# Reshaping a minibinder against an EcsC family protein

Target, an EcsC family protein from Eubacteriales: MNISQKTLSDILNNCYDAALKGIPKTKSCYDLATEYTLKYSTKEKAIDNFVKWQVRKCTTSGFLTSLGGVITLPVAVPANLASVWYVQLRMIATIATISGFNPSNDDVQTLAYICITGTSISKLCKEAGIKAGEKLTIKAIQKIPTKVLNKINHIAMQRFITKFGTKGVINLGKMVPIVGGVIGGTFDYAGTKIIASKAKDIFLYGNID

Starting binder, 67 residues: NVKKEMQEVLQEIAFLQVIMLSTDDPEMFEKLKKLFGKLDIKDDSPEQVKKLREIVKEIEKVIDEIP

A model of the two together, with the target as the first chain:
Amino acid sequence: MNISQKTLSDILNNCYDAALKGIPKTKSCYDLATEYTLKYSTKEKAIDNFVKWQVRKCTTSGFLTSLGGVITLPVAVPANLASVWYVQLRMIATIATISGFNPSNDDVQTLAYICITGTSISKLCKEAGIKAGEKLTIKAIQKIPTKVLNKINHIAMQRFITKFGTKGVINLGKMVPIVGGVIGGTFDYAGTKIIASKAKDIFLYGNID
Amino acid sequence: NVKKEMQEVLQEIAFLQVIMLSTDDPEMFEKLKKLFGKLDIKDDSPEQVKKLREIVKEIEKVIDEIP
């Protein structure tokens, strides 16, 4: 993928904004968070049941991996990849909201991107004054200096580029032979469970490691 | 041309998949998943594009039922 950080950031920001508002016929992360918080007695139970459902949907619906394998750059990120990011960001934003964070905050949005890339931010959180072993609370996240937040965002964008492209060439989502409509789960949804676990660690448990 | 039409229908299918995965009602999700299971891309012929568009229309009708 030969994509600028600005173009990538714009695509991800649009996916995230859509996840907050909800696209037509779907619930916003705010509505989902309210629904699950009312249904379950604890934040942990709400998040665990929400994640179980999201992962189950992704695992049982893998049929379109081959559709995205023919999209090449510079036309931007393939449609199926943007679809995966939307779904994952919606899940992360909902977890953050159940945990008591405001997903519209730039801090939360940047941490949502970190959940997808899996990048460690412990060193940068120390620069923000979050000491070793200290939980990332709602108050702590609000105190992250803009300078530190920008560094975290930059690292996240570089990881997106590395993970999904090198030197302007993409080998993402190679064509999977279509055999009577039997296509395994989409590789683009692989790690949805890992991403959800990372979001729980950060937002529910405050663990930045 | 037909290749462009195939790319367009595949992009629409990708968007509809986002709606299916974002559907939180289990009954509606299973209904949509069953329709998505009909998608079978053998080639990029005009007949294949037409068949895919027919399935897309079925999916859109079900999505329209969502409040």

The target site is largely helical. It mixes hydrophobic residues (W53, F63, L67, V87) with polar ones (N80, S83) and the positive charges of K57 and R90, while a loop contributes I23, K25 and T26. The binder's first helix supplies much of the contact, its second meets target W53 and F63, and the end of its third lies against target K25.

All structures and effects on binding here are computed, not measured. Each trial mutates the current lead, the best design so far, and is judged against it.

## 1. A14Y

Is the A14Y variant predicted to strengthen or weaken binding?

Prediction: Strengthen it, making this the current lead. In the first helix, alanine only grazes target A79 and S83. Tyrosine reaches target L67 and N80, probably filling spare room with its ring. Binder I41 also gains contact with target L67.

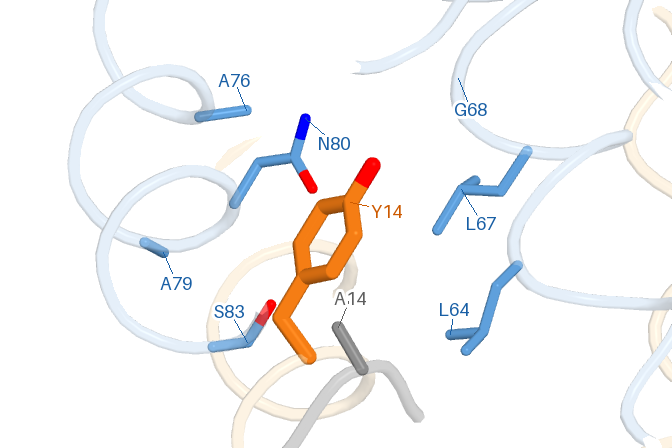
A14Y, with the old side chain gray, the new one orange, and target residues, including L67, A79, N80 and S83, blue. These views use one predicted model apiece and draw its polar contacts as dashes; only those that persist from model to model count as bonds in the text.

## 2. Q17R

Suppose Q17R is introduced. What happens to binding?

Prediction: Probably little change, so the lead stays. This first-helix position trades contact with target L64 for hydrogen bonds to target N80 and S83, and binder D24 gains a salt bridge to target K27. The cost of stripping water from arginine may offset these gains.

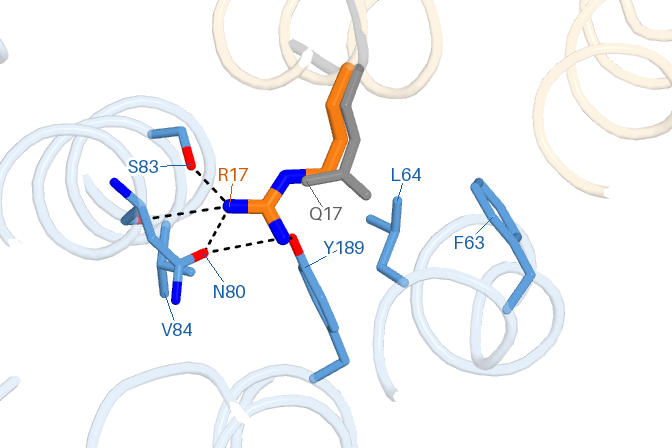
Q17R near target L64, N80 and S83.

## 3. L10E+S22E

Is L10E+S22E worth making?

Prediction: Probably not; binding is predicted to fall sharply. In the lead, binder L10 rests against target L67 and I71, while S22 touches target T26 and shares a backbone hydrogen bond with target R90. The variant cannot be placed reliably. A charge may suit the greasy surroundings of position 10 poorly, but either mutation could be responsible.

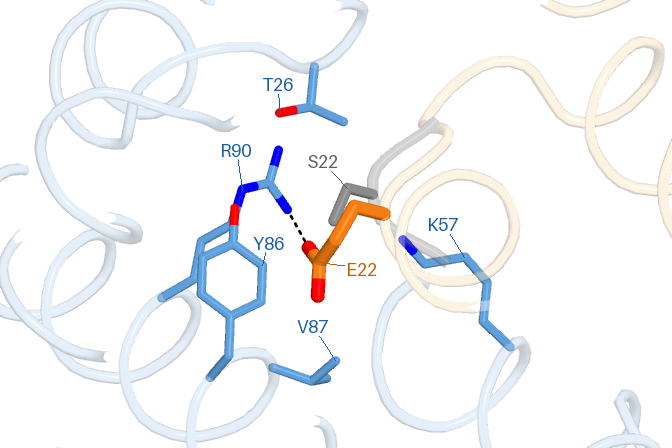
S22E near target T26, Y86 and R90.

## 4. K33L

Should K33L tighten or loosen binding?

Prediction: Neither; predicted binding stays about the same, and lysine is kept. In the second helix, leucine retains contact with target T60 and adds target S61. Elsewhere, binder Q7 leaves target L73 and binder D24 loses its backbone hydrogen bond to target W53, perhaps cancelling any benefit.

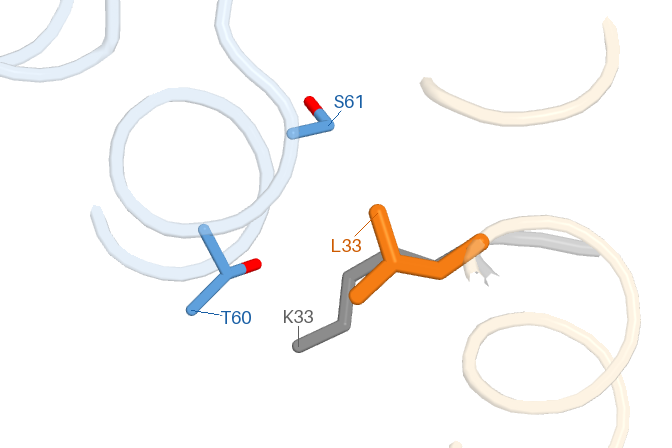
K33L beside target T60 and S61.

## 5. I66R

What happens if the binder carries I66R?

Prediction: Binding is expected to weaken, so isoleucine stays. Near the binder's C-terminus, I66 leans on target K25 and shares a backbone hydrogen bond with it. Arginine instead puts a positive charge near that lysine, suggesting repulsion. Binder D64 loses its backbone bond to the same lysine.

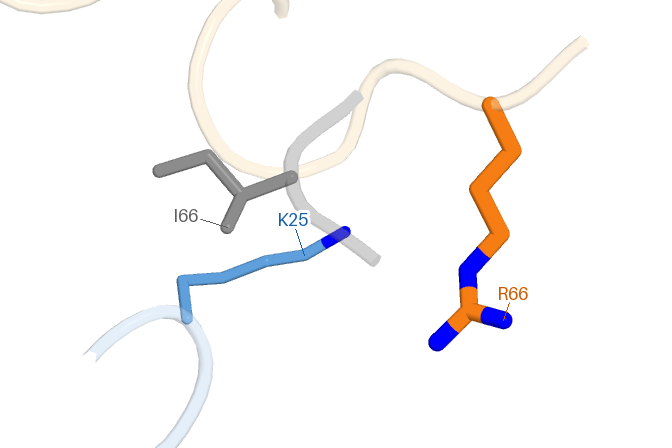
I66R beside target K25, with the old binder laid onto the new pose.

## 6. Q17R+D24E

Consider Q17R+D24E. Is it worthwhile?

Prediction: Probably, yes. A gain in binding is predicted, and both mutations join the lead. Binder R17 again hydrogen-bonds to target N80 and S83. In the loop after the first helix, D24 has a backbone bond to target W53; the longer E24 instead touches target L32 and Y36, hydrogen-bonds to target Y36 and Q54, and forms a salt bridge with target K57. Since Q17R alone changes little, glutamate's reach seems to make the difference, though it may need the arginine alongside.

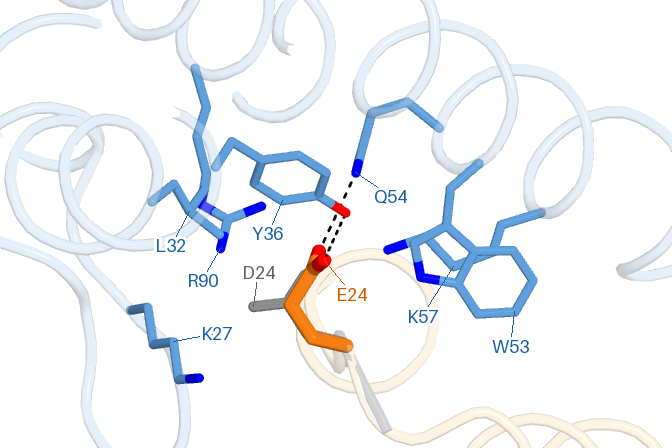
D24E among target L32, Y36, W53, Q54 and K57.

## 7. R17Y+L21R

Is R17Y+L21R expected to strengthen or weaken binding?

Prediction: Weaken it greatly; the lead stands. No dependable bound arrangement emerges, so only the old contacts offer clues. Tyrosine may not reproduce arginine's bonds to target N80 and S83, and R21 brings a positive charge where leucine nestles against target K57 and V87.

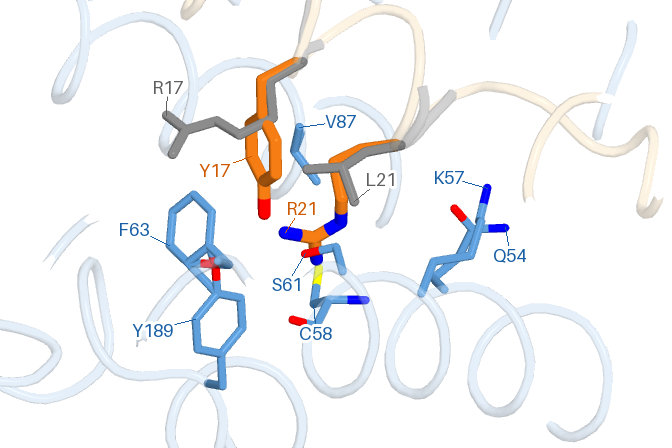
R17Y+L21R near target K57, F63 and V87, with the variant laid onto the earlier design's pose.

## 8. L10F+F29M

Suppose we introduce L10F+F29M. How does binding respond?

Prediction: It is expected to weaken, and the pair is dropped. Binder position 10 shifts from target A76 to V70. In the second helix, M29 keeps phenylalanine's contacts with target W53 and K57 but not S61. Binder E24 also loses its hold on target Y36. Any of these changes could contribute.

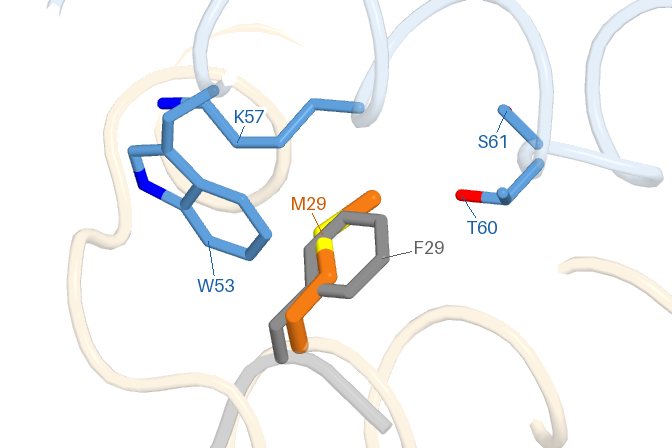
F29M beside target W53, K57 and S61.

## 9. V18L+S22D

Would V18L+S22D pay off?

Prediction: Probably not; predicted binding falls, so neither is kept. Binder L18 adds contact with target I23, while D22 gains a salt bridge to target R90 and a hydrogen bond to target Y86. However, the backbone bond to that arginine disappears, and binder L21 leaves target V87. The larger side chains may disturb how the helix sits.

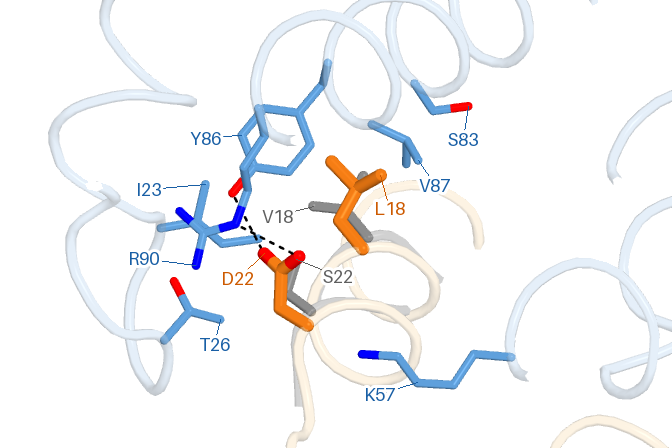
V18L+S22D near target I23, Y86, V87 and R90.

## 10. L10A+S22L

Does L10A+S22L raise or lower predicted binding?

Prediction: It lowers it steeply, leaving the lead unchanged. Binder L22 adds contacts with target I23, Y86 and V87, while position 10 swaps target A76 for L73. Binder Q7 loses target V75, and binder Q11 and Y14 lose target A79. Extra contact at one end of the helix apparently fails to repay losses toward the other.

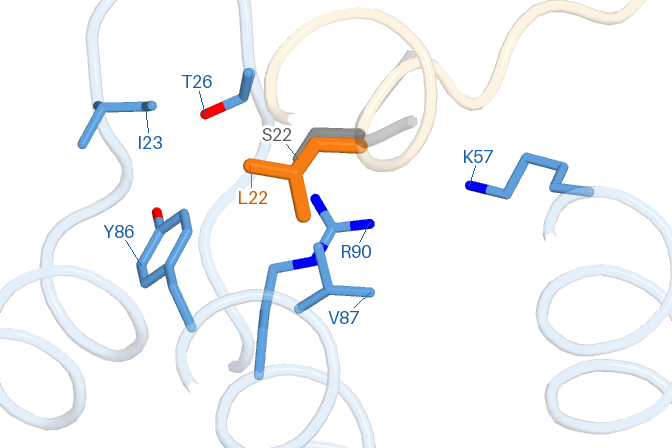
S22L among target I23, T26, Y86, V87 and R90.

## 11. V18A+L21F

Imagine V18A+L21F in the binder. What follows?

Prediction: Binding is expected to improve, and this becomes the current lead. Binder A18 keeps target S83 but gives up Y86. Binder F21 retains leucine's contacts with target K57 and V87 and extends to target C58 and F187, the latter now also touched by binder R17. The ring plausibly fills a hydrophobic recess while alanine eases crowding, though neither mutation is tested alone.

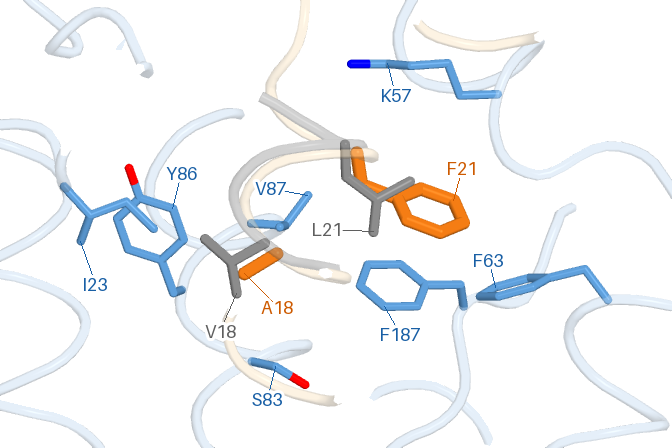
V18A+L21F near target K57, S83, V87 and F187.

## 12. F15Q+F29I

How about F15Q+F29I: is it worth it?

Prediction: Probably not; a drop in binding is predicted, and both phenylalanines stay. Binder F15 lies against target I23, whereas glutamine finds no lasting partner. Binder I29 still meets target W53 and K57, though perhaps less snugly than a flat ring does. Reduced hydrophobic burial is a plausible cause.

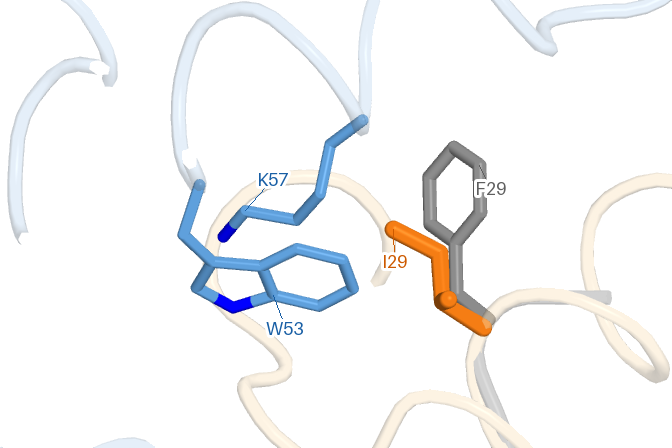
F29I beside target W53 and K57.

## 13. Y14Q+F21H

Should Y14Q+F21H strengthen or weaken binding?

Prediction: It is predicted to weaken it severely, and the lead holds. The variant has no trustworthy placement. In the lead, Y14 covers target A79 and N80, and F21 sits among target C58, V87 and F187. Smaller, more polar replacements probably fill these spaces poorly.

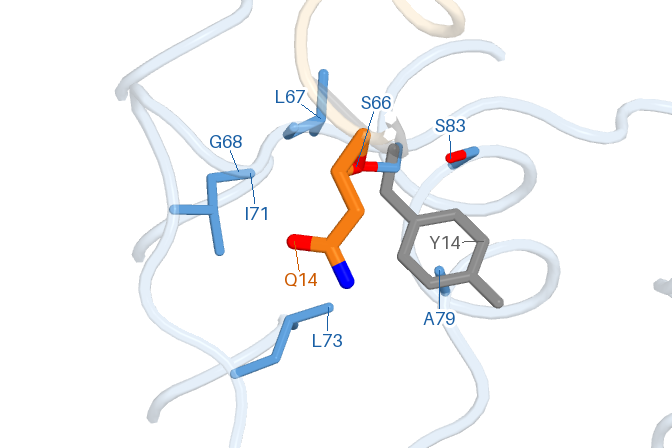
Y14Q near target L67, A79 and S83.

## 14. I63V+D64E

Suppose I63V+D64E goes into the third helix. What happens?

Prediction: Little change in binding is expected, so the lead stays. Valine touches target K25 as isoleucine does, and glutamate preserves aspartate's backbone hydrogen bond to it. Similar chemistry seems to do the same job.

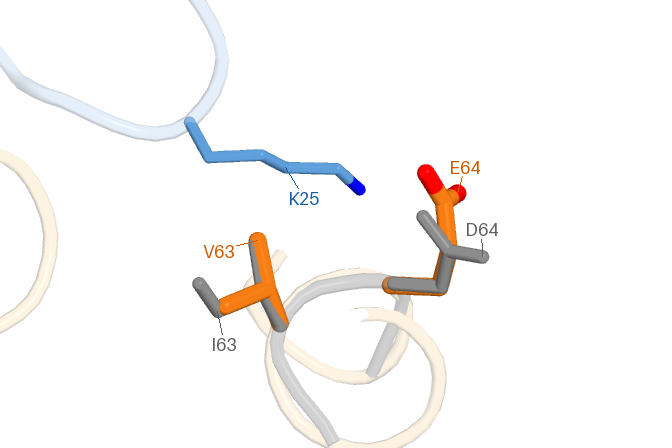
I63V+D64E beside target K25.

## 15. F21E+I63N

Is F21E+I63N worth adopting?

Prediction: Probably not; modelled binding falls steeply, and the pair is dropped. Binder E21 gains a hydrogen bond to target S61 but loses target F187 and places a charge beside hydrophobic target V87, which is likely costly. Binder N63 only brushes target K25, where isoleucine makes firmer contact.

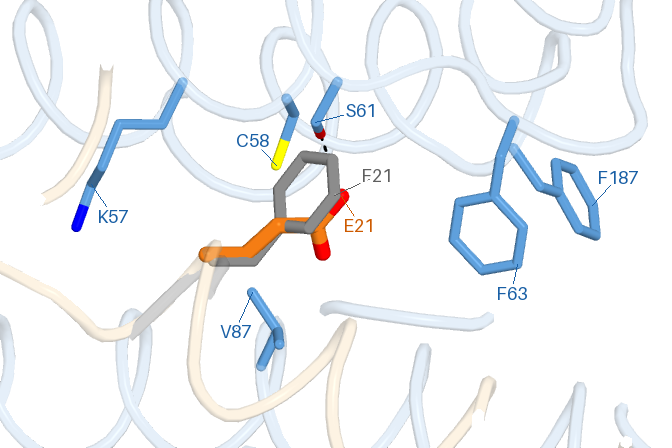
F21E among target C58, S61, V87 and F187.

## 16. S22R+D64R

Is S22R+D64R predicted to help or hurt binding?

Prediction: Hurt it badly, so neither is kept. Binder R22 reaches further than serine, adding target I23 and V87, but its charge lies close to target R90. Binder R64 keeps the backbone bond to target K25 while reversing the charge at that position. Repulsion from this positive surface may outweigh the new contacts.

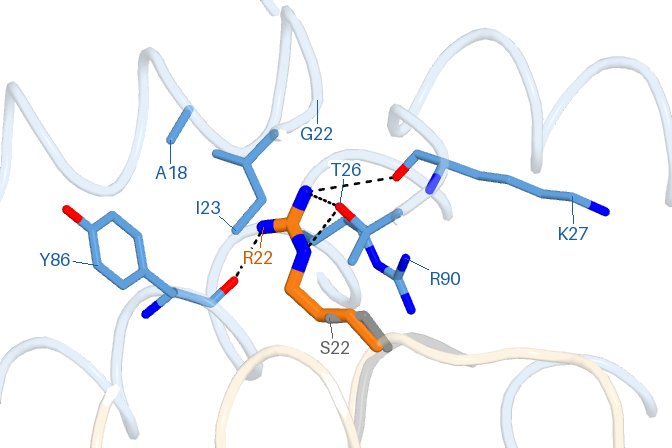
S22R near target I23, T26, K27, Y86 and R90.

## The resulting design

The best design is A14Y+Q17R+V18A+L21F+D24E. It is predicted to bind far better than the start, with a confidently modelled interface.

Its sequence: NVKKEMQEVLQEIYFLRAIMFSTEDPEMFEKLKKLFGKLDIKDDSPEQVKKLREIVKEIEKVIDEIP

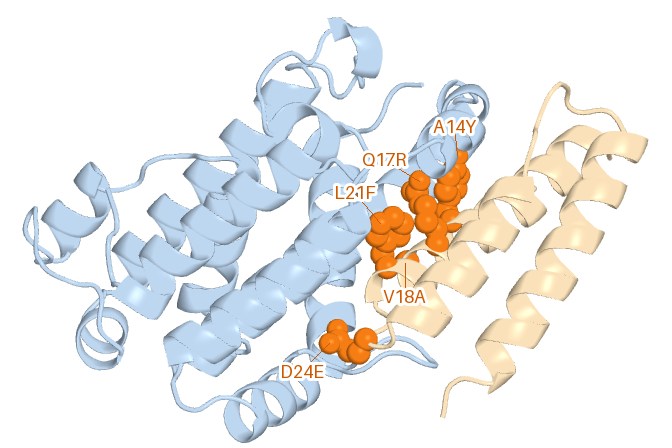
The whole final complex, with the target pale blue, the binder pale orange and side chains that differ from the start as orange spheres.

## What this target wants from a binder

The predictions favor a first helix with aromatic rings at position 14, over target A79 and N80, and position 21, among target K57, C58, V87 and F187. Between them, they favor arginine at 17, bonding to target N80 and S83, and a small residue at 18. In the following loop, glutamate at 24 reaches target Y36. Only Y14 shows a predicted gain by itself; the rest arrive in pairs.

They also favor keeping binder L10, the small S22, and the rings of F15 and F29 against target I23 and W53 respectively, although this evidence comes from paired mutations too. Binder positions 33, 63 and 64 tolerate some change without evident benefit.

The predictions argue against polar or charged residues at binder position 21, larger ones at 22, and added positive charge near target K25 or R90.